Researcher: The surface this antibody Fv covers is a mostly helical patch, edged by loops, on a radical SAM protein from Candidatus Enterovibrio luxaltus.

The target, possibly one domain of that protein: MEVKSLTLDKVQAMKEIGVTHPRFGLQTFNQEWRNNFNLTASIEQIKSASKILNDNFDYVSFDILYGMNGQSIEEMEIDLEQVISLNTSNIDIYPIDNVMT

The starting Fv: VH: QVQLVQSGGGLVKPGGSLRLSCAASGFTFSKHWMSWIRQAPGKGLEWVSDIYRNSGSTEYADFVKGRLTISRDNVKNSMYLHMNSLRVEDTAVYYCARDGLGLDVWGQGTLVTVSA VL: EIVMTQSPGTLSLSPGETATLSCRASQMVEFNLLAWYQQRRGQAPRLLIYGASFRATDTPDRFRGSGSGTDFILTISRLEPEDFAVYYCQYDLVGNNTFGQGTKLEIK

Folding the sequences together gives this model.
Amino acid sequence: MEVKSLTLDKVQAMKEIGVTHPRFGLQTFNQEWRNNFNLTASIEQIKSASKILNDNFDYVSFDILYGMNGQSIEEMEIDLEQVISLNTSNIDIYPIDNVMT
Amino acid sequence: QVQLVQSGGGLVKPGGSLRLSCAASGFTFSKHWMSWIRQAPGKGLEWVSDIYRNSGSTEYADFVKGRLTISRDNVKNSMYLHMNSLRVEDTAVYYCARDGLGLDVWGQGTLVTVSA
Amino acid sequence: EIVMTQSPGTLSLSPGETATLSCRASQMVEFNLLAWYQQRRGQAPRLLIYGASFRATDTPDRFRGSGSGTDFILTISRLEPEDFAVYYCQYDLVGNNTFGQGTKLEIK
């Protein structure tokens, strides 16, 4: 699920059909990498979407990309620290080769 | 049933410090974001700060400038606002609130008066 | 920073009438994260509407929120004496949180 496509109507529909473990694409908190991948959702939008989902579901999963050419270990650590601060129960980590478009 | 009870306000001189407390009951405190909102006498509502479910992250309004610090203790089901370097313009009623899809539970308010 | 502008500043009406309160945002309101609060004299605020149009628990059916984007409306039908209070809108985005300045609904 993309962050920008989230609406309260979709959240209610997901609950009605029995979704219990929603998952959405975050990819990275690093603004420069977000720009490089044309990821248009802002950090504020990502945090607010997480709050909406956590208020409606017990388990929310985030997707995090890694292995970008030039990505430092520090950049990866910052991304993981940020996603942990969102109180997720799961983090899905994907190598860049699997998700490049 | 669901309730937020506040304490810790009072009169303080400019440059002084206070700690406001907000005790929660009737819900699972550790699963909710919490907020502080203030209202100067005769004025509107102004957002102060948010704290995430597990104390992992906080957000502050720009006017705070490091003088106010939000914290929580999920064992004691309590949230705090640590106020330092207080100014006359910080005089307000301070509310704690549960931050769900909107601020759906409010404390009764705590008056802070900063006066020479 | 987003600015939330409410109009009118004061609205004078009689019980039984319909109130229309406006809230305008200086930027698009993401996810329709627009809330409305009622504050009666001497009381803490109370959530009425969240997500622009969803009634909070115990909000009477006569309170209806509408709008999207930058323009939002709270409509209060069949005004009761207890409805004469101050109303605030709020943009509730994590990291970007702002109340409007309020609309006072007073008895004519």
């Amino acid at each position: 699920m993309e962050v920008k496509s989230l609406t309260l109507d979709k959240v209610q529909a997901m609950k009605e059909i029995g979704v219990t473990h929603p998952r959405f694409g975050l990819q990275t908190f690093n603004q420069e990498w977000r720009n490089n991948f044309n990821l248009t959702a802002s950090i504020e939008q990502i945090k607010s979407a997480s709050k909406i989902l956590n208020d409606n579901f017990d388990y929310v999963s985030f997707d995090i990309l890694y292995g970008m050419n030039g990505q430092s270990i520090e950049e990866m650590e910052i991304d993981l620290e940020q996603v942990i601060s969102l109180n997720t129960s799961n983090i899905d980590i994907y190598p860049i080769d699997n998700v490049m478009t | 049933q669901v309730q937020l009870v506040q304490s810790g306000g009072g009169l303080v001189k400019p440059g002084g410090s206070l700690r406001l407390s907000c005790a929660a009951s009737g819900f699972t405190f550790s699963k909710h974001w919490m907020s502080w909102i203030r209202q100067a006498p005769g004025k509107g509502l102004e957002w102060v700060s948010d704290i995430y479910r597990n104390s992992g992250s906080t957000e502050y309004a720009d006017f705070v400038k490091g003088r106010l610090t939000i914290s929580r203790d999920n064992v004691k089901n309590s949230m705090y606002l640590h106020m330092n370097s207080l100014r006359v313009e910080d005089t307000a009623v301070y509310y704690c609130a549960r931050d769900g899809l909107g601020l759906d539970v409010w404390g009764q308010g705590t008056l802070v008066t900063v006066s020479a | 920073e987003i600015v939330m502008t409410q109009s009118p500043g004061t609205l004078s009406l009689s019980p039984g009438e319909t109130a229309t309160l406006s809230c305008r945002a200086s930027q698009m309101v993401e996810f329709n994260l627009l809330a409305w609060y009622q504050q009666r004299r001497g009381q803490a605020p109370r959530l009425l509407i969240y997500g622009a149009s969803f009634r909070a628990t115990d909000t009477p059916d006569r309170f209806r929120g509408s709008g999207s984007g930058t323009d939002f409306i709270l409509t209060i039908s069949r005004l009761e004496p207890e409805d004469f209070a101050v109303y605030y809108c709020q943009y509730d985005l994590v990291g970007n949180n702002t109340f409007g300045q309020g609309t006072k609904l007073e008895i004519k």

Modeller: The structures and binding effects are all computed estimates, which experiments would have to confirm. Numbering runs sequentially along each chain, and each design is built on the best so far, the baseline.

Researcher: Light-chain Val94 rests against target Lys47, Ser48 and Lys51, with a backbone hydrogen bond to Ser48. How would Val94Glu change the interaction?

Modeller: It is predicted to weaken it. No reliable pose emerges, but an acid near target Glu44 may be hard to accommodate in this setting.

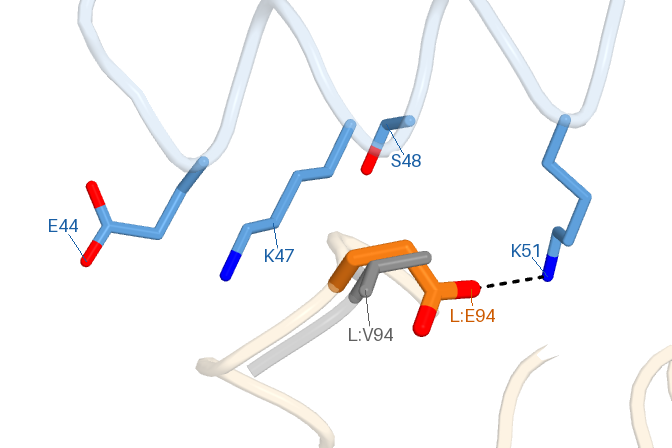
Light-chain Val94Glu by target Glu44, Lys47, Ser48 and Lys51, with the old side chain gray, the new orange and the target blue. The close-ups each come from a single predicted structure, whose polar contacts are dashed; a bond that most other predictions lack is treated as absent in the text.

Researcher: Heavy-chain Ser57 hydrogen-bonds to target Ser85, and heavy-chain Leu101 grazes target Leu8, Asp55 and Asn56. Light-chain Asn96, near Val94, skims target Glu44. What do heavy-chain Ser57Asn and Leu101Ile with light-chain Val94Lys and Asn96Leu do to binding?

Modeller: They impair predicted binding. The pose is uncertain, and no single mutation can be blamed.

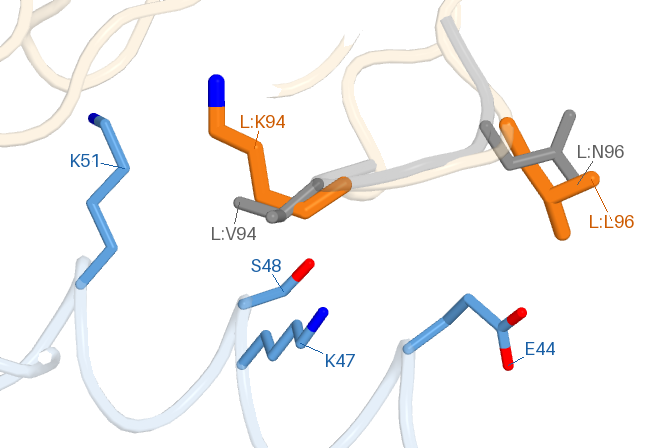
Light-chain Val94Lys and Asn96Leu by target Glu44, Lys47, Ser48 and Lys51.

Researcher: Heavy-chain Glu59 salt-bridges target Lys47, light-chain Asp92 grazes target Lys51, and light-chain Leu93 covers target Glu44 and Ser48. Are heavy-chain Glu59Asp and Leu101Phe with light-chain Asp92Asn and Leu93Arg an improvement or a regression?

Modeller: A predicted regression, without a dependable pose. Shortening the acid or charging a packing position could contribute.

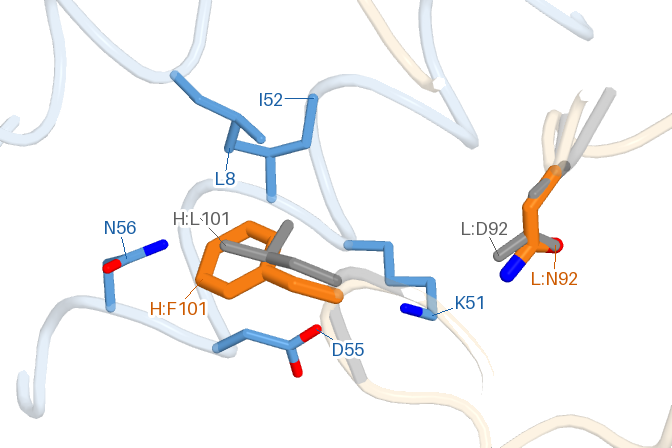
Heavy-chain Leu101Phe and light-chain Asp92Asn by target Leu8, Lys51 and Asp55.

Researcher: Light-chain Phe31 touches target Val3, Leu6, Gln45, Ser48 and Ile52. Would light-chain Phe31Met with Leu93Phe bind more poorly, as my colleague thinks?

Modeller: No, modelled binding is stronger, and this becomes the baseline. Light-chain Met31 trades target Val3 for Lys4 and Ala49, while light-chain Phe93 adds target Gln45. A flexible chain beside a broad ring may fit this helix better, though their contributions cannot be separated.

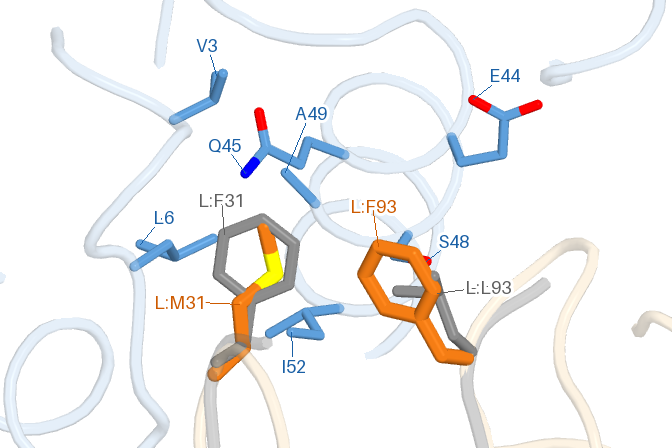
Light-chain Phe31Met and Leu93Phe by target Leu6, Gln45, Ser48 and Ala49.

Researcher: Heavy-chain Arg53 hydrogen-bonds to the target backbone at Asn54 and Asn87, heavy-chain Asn54 meets target Ser85, and light-chain Leu33 meets target Ile52. Assume heavy-chain Arg53Lys and Asn54Arg with light-chain Leu33Arg and Val94Ala. Does binding drop?

Modeller: Yes, it is predicted to drop sharply. No pose is trustworthy, but placing a charge against hydrophobic target Ile52 is one plausible cost.

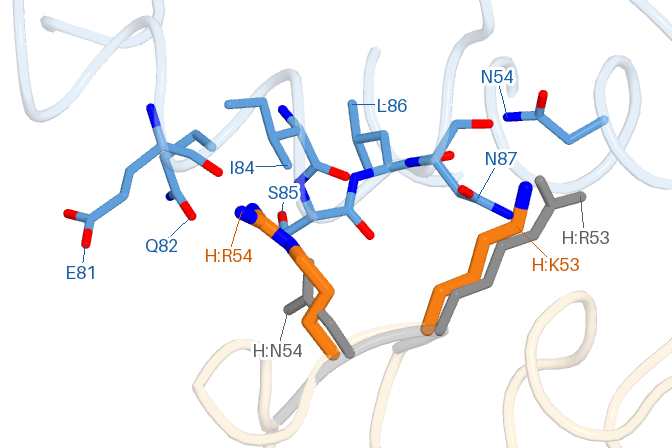
Heavy-chain Arg53Lys and Asn54Arg, laid onto the earlier pose, by target Asn54, Ser85 and Asn87.

Researcher: Heavy-chain Tyr52 contacts target Lys47 and Ser85. Light-chain Tyr50 and Phe54 touch target Leu8, the latter also Asp9, and light-chain Asp92 now salt-bridges target Lys51. How would heavy-chain Tyr52Leu with light-chain Tyr50Ile, Phe54Ser and Asp92Arg change things?

Modeller: Predicted binding is about the same, so the baseline stays. Packing thins, and light-chain Arg92 puts a positive charge near target Lys51. The contacts don't explain the tolerance.

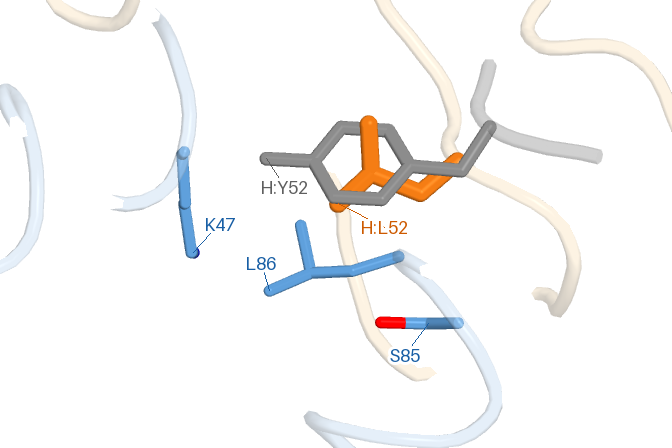
Heavy-chain Tyr52Leu by target Lys47, Ser85 and Leu86.

Researcher: Light-chain Val94 now lies against target Lys47 and Ser48. Briefly, Val94Glu on this baseline?

Modeller: It impairs computed binding again. With the pose unresolved, repulsion from target Glu44 remains a guess.

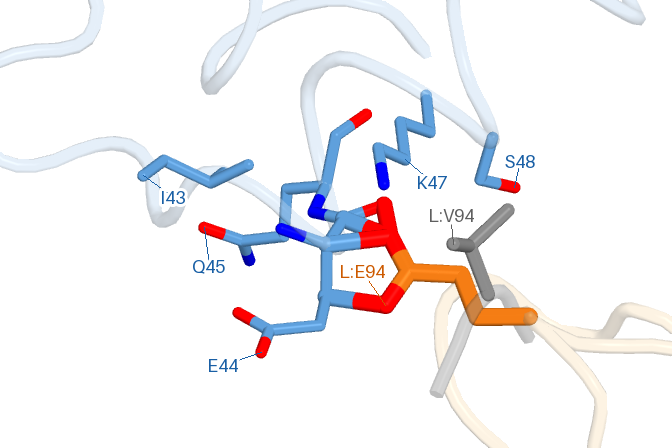
Light-chain Val94Glu by target Glu44, Lys47 and Ser48.

Researcher: Light-chain Phe93 spans target Glu44, Gln45 and Ser48. Is Phe93Lys an improvement or a regression?

Modeller: A large predicted regression, with no credible pose. Despite the nearby acid, this spot seems to reward nonpolar packing over a complementary charge.

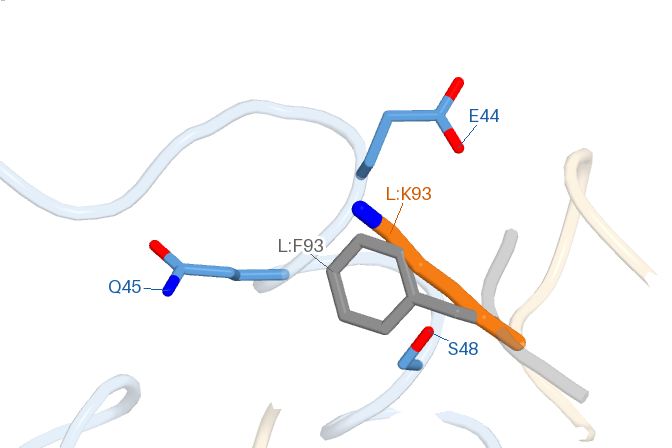
Light-chain Phe93Lys by target Glu44, Gln45 and Ser48.

Researcher: Light-chain Asp92 has its salt bridge to target Lys51. Is it true, as my colleague thinks, that Asp92Asn binds more poorly?

Modeller: No, predicted binding is comparable, and the baseline stays. The amide hydrogen-bonds to that lysine, suggesting the charge is dispensable.

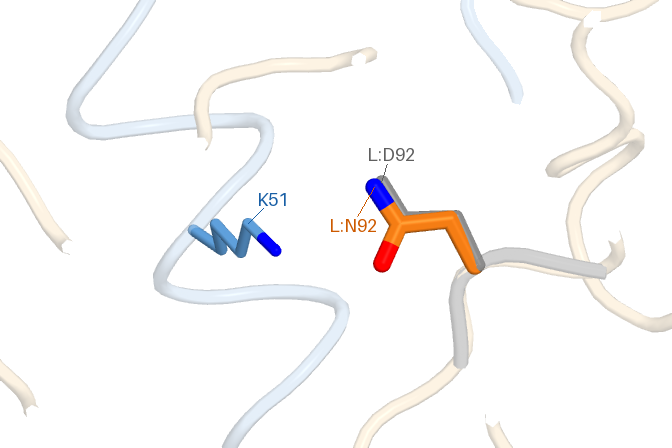
Light-chain Asp92Asn by target Lys51.

Researcher: Heavy-chain Asp99 also salt-bridges target Lys51, and light-chain Gly51 brushes target Leu8. Suppose heavy-chain Tyr52Arg and Asp99Glu join light-chain Leu33Ile and Gly51Glu. Does binding fall?

Modeller: Yes, steeply in the prediction, and the pose is doubtful. Arginine near target Lys47 might repel, but any of the mutations could contribute.

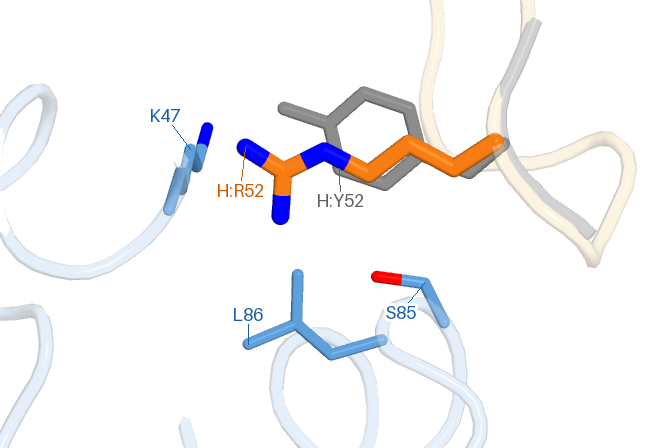
Heavy-chain Tyr52Arg, laid onto the earlier pose, by target Lys47, Ser85 and Leu86.

Researcher: Heavy-chain Leu101 now sits against target Leu8, Ile52 and Asp55. How would Leu101Asn change the interaction?

Modeller: It is predicted to strengthen it, and is carried forward. The asparagine hydrogen-bonds to target Asn56. Heavy-chain Asp99 and Gly100 gain backbone hydrogen bonds to target Lys51, though light-chain Asp92 loses its salt bridge. An amide probably suits this polar end of the helix better.

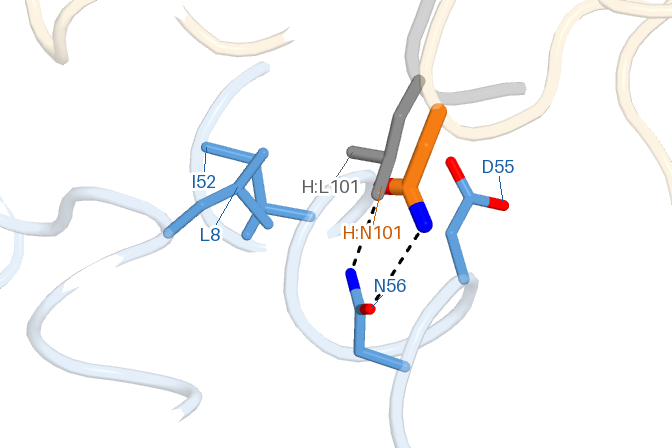
Heavy-chain Leu101Asn by target Leu8, Ile52, Asp55 and Asn56.

Researcher: Light-chain Asn32 just reaches target Thr7, and light-chain Phe54 covers target Leu8 and Asp9. Briefly, Asn32Tyr with Phe54Tyr?

Modeller: They impair modelled binding. Both tyrosines meet target Asp9, and light-chain Tyr54 exchanges target Leu8 for Gln12. Serine was tolerated there in another combination, so lost packing alone is an unconvincing explanation.

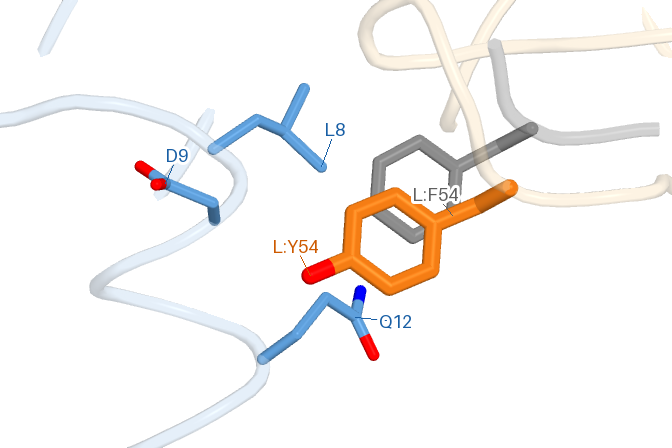
Light-chain Phe54Tyr by target Leu8, Asp9 and Gln12.

Researcher: Heavy-chain Trp33 leans on target Lys51, and light-chain Met31 nestles among target Leu6, Ala49, Ile52 and their neighbours. Is heavy-chain Trp33Gln with light-chain Met31Leu a step forward or back?

Modeller: A long step back in predicted binding, with no settled pose. Losing the ring, branching the light-chain side chain, or both may spoil the fit.

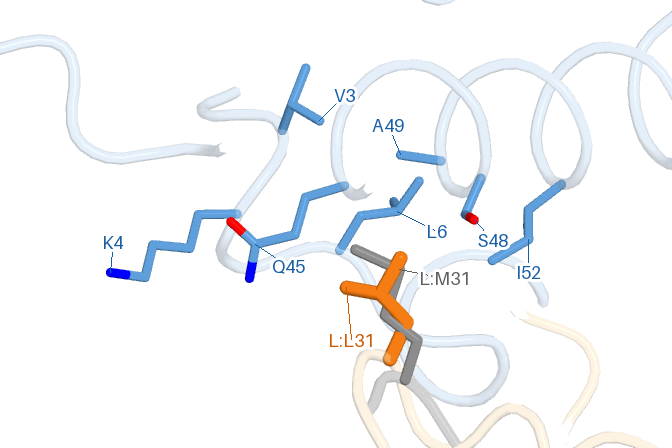
Light-chain Met31Leu by target Leu6, Ser48, Ala49 and Ile52.

Researcher: Heavy-chain Arg53 bonds to target Asn54, heavy-chain Asp99 and Gly100 hold target Lys51, and light-chain Val94 contacts target Glu44, Lys47 and Ser48. My colleague expects poorer binding from heavy-chain Arg53Pro, Asp99Ser and Gly100Lys with light-chain Val94Glu. Do you agree?

Modeller: No, predicted binding is stronger, and all four enter the baseline. Heavy-chain Pro53 meets target Asn87, heavy-chain Ser99 hydrogen-bonds to target Lys51, and heavy-chain Lys100 lies along target Asp55 and bonds to its backbone. Light-chain Glu94 keeps valine's contacts, while heavy-chain Glu59 loses its salt bridge. Since Val94Glu alone lost twice, the heavy-chain mutations may offset or accommodate it.

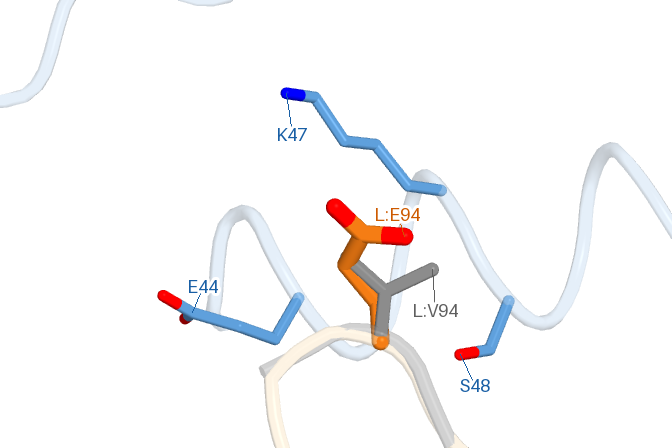
Light-chain Val94Glu by target Glu44, Lys47 and Ser48.

Researcher: Light-chain Glu30 hydrogen-bonds to target Gln45, which light-chain Met31 and Phe93 also touch. Assume heavy-chain Pro53Lys with light-chain Glu30Phe, Met31Phe and Phe93Leu. Does binding drop?

Modeller: Yes, the computed drop is large. That hydrogen bond disappears, light-chain Phe31 misses target Lys4 and Leu6, and light-chain Leu93 retains only target Ser48. These losses probably outweigh a new bond from heavy-chain Lys53 to target Asn54.

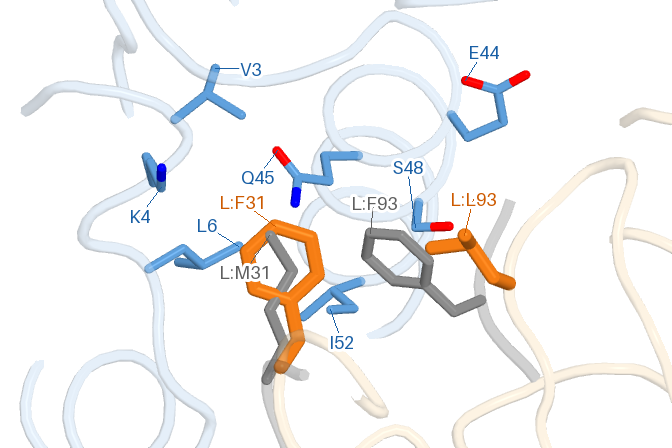
Light-chain Met31Phe and Phe93Leu by target Lys4, Leu6, Glu44 and Ser48.

Researcher: Heavy-chain Lys31 makes a backbone hydrogen bond to target Asn87. How would heavy-chain Lys31Gly with light-chain Phe93Ile change the interaction?

Modeller: They are expected to weaken it. The glycine only grazes target Asn87, the isoleucine keeps just target Glu44, and light-chain Met31 loses target Lys4 and Ile52. Reduced helix coverage may matter, though neither mutation is isolated.

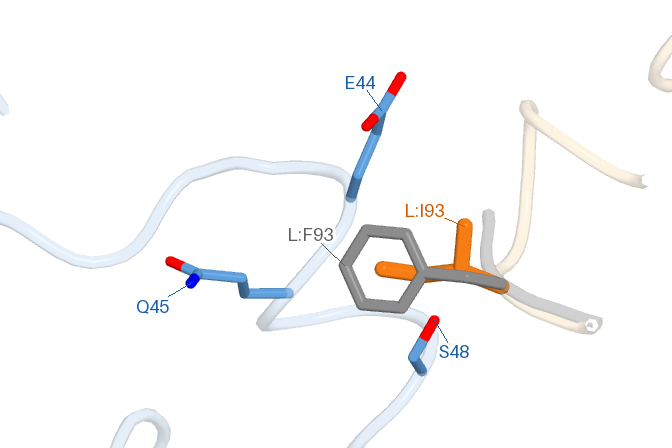
Light-chain Phe93Ile by target Glu44, Gln45 and Ser48.

Researcher: Heavy-chain Tyr52 and Ser99 contact target Leu86 and Lys51 respectively. Light-chain Leu33 meets target Ile52, and light-chain Phe54 covers target Leu8, Asp9 and Gln12. What of heavy-chain Tyr52Ser and Ser99Ile with light-chain Leu33Phe and Phe54Trp?

Modeller: They severely impair predicted binding. The larger light-chain rings add contacts, but the pose shifts, heavy-chain Trp33 loses its packing, and heavy-chain Ile99 makes no hydrogen bond to target Lys51. Gains on one side apparently cannot repay losses on the other.

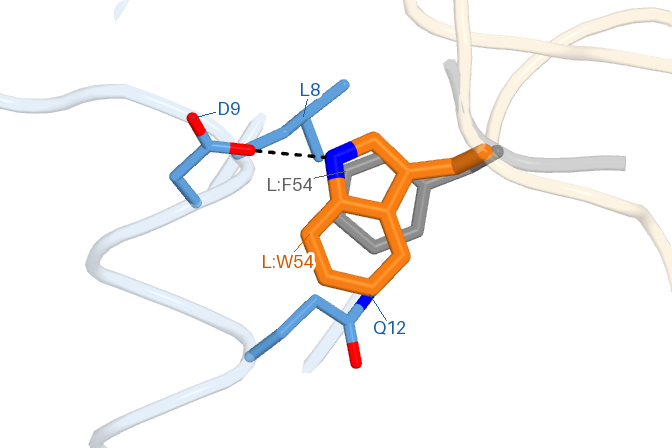
Light-chain Phe54Trp by target Leu8, Asp9 and Gln12.

Researcher: Heavy-chain Asn54 skims target Ile84 and Asn87, and heavy-chain Ser57 just reaches target Gln82 and Ser85. Is Asn54Gly with Ser57Asn an improvement or a regression?

Modeller: A predicted improvement, and both are kept. Heavy-chain Gly54 bonds backbone to backbone with target Ser85, and heavy-chain Asn57 hydrogen-bonds to target Gln82 and Ser85. Glycine may let the loop approach while asparagine adds reach.

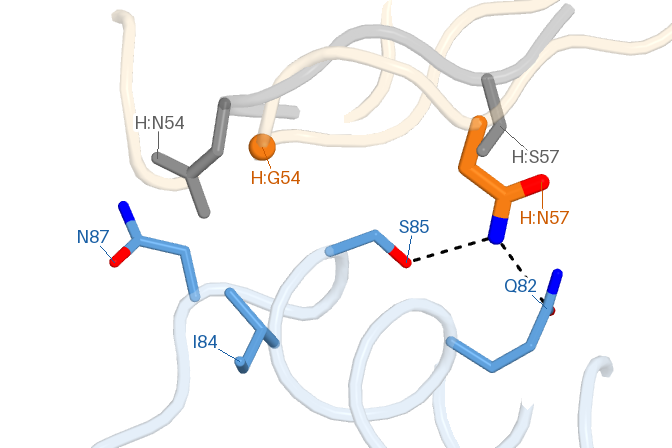
Heavy-chain Asn54Gly and Ser57Asn by target Gln82, Ile84, Ser85 and Asn87.

Researcher: Which design is best overall?

Modeller: That one, with a confidently modelled interface and far better predicted binding than the start: VH: QVQLVQSGGGLVKPGGSLRLSCAASGFTFSKHWMSWIRQAPGKGLEWVSDIYPGSGNTEYADFVKGRLTISRDNVKNSMYLHMNSLRVEDTAVYYCARSKNGLDVWGQGTLVTVSA VL: EIVMTQSPGTLSLSPGETATLSCRASQMVEMNLLAWYQQRRGQAPRLLIYGASFRATDTPDRFRGSGSGTDFILTISRLEPEDFAVYYCQYDFEGNNTFGQGTKLEIK

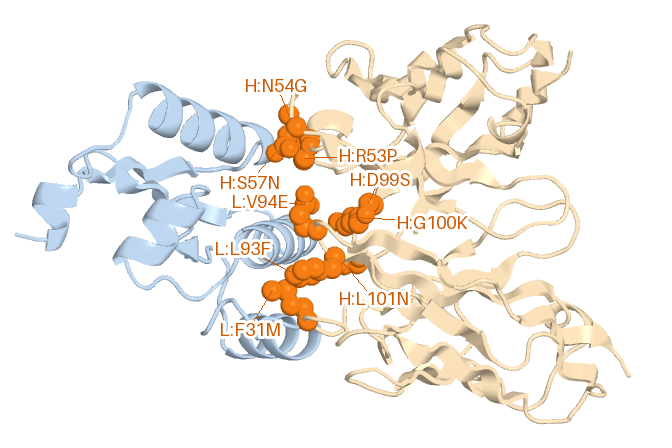
The final complex, with the target pale blue, the binder pale orange and side chains that differ from the start as orange spheres.

Researcher: What does this target want from a binder?

Modeller: The predictions favor close packing along the target helix from Glu44 to Ile52: flexible methionine at light-chain 31, an aromatic ring at light-chain 93 and leucine at light-chain 33. Heavy-chain Trp33 adds a broad ring over target Lys51, Asn54 and Leu86.

Around that packing, they favor hydrogen bonds. Heavy-chain Ser99, Lys100 and Asn101 engage target Lys51, Asp55 and Asn56, while heavy-chain Gly54 and Asn57 meet target Ser85. Only heavy-chain Leu101Asn shows a gain by itself; the others succeed in combinations. Individual salt bridges appear replaceable.

The predictions argue against positive charge at light-chain 93 and against glutamate at light-chain 94 as a lone mutation. More tentatively, they disfavor smaller aliphatic side chains at light-chain 93, replacing light-chain Met31, and combinations that pull heavy-chain Trp33 off the target.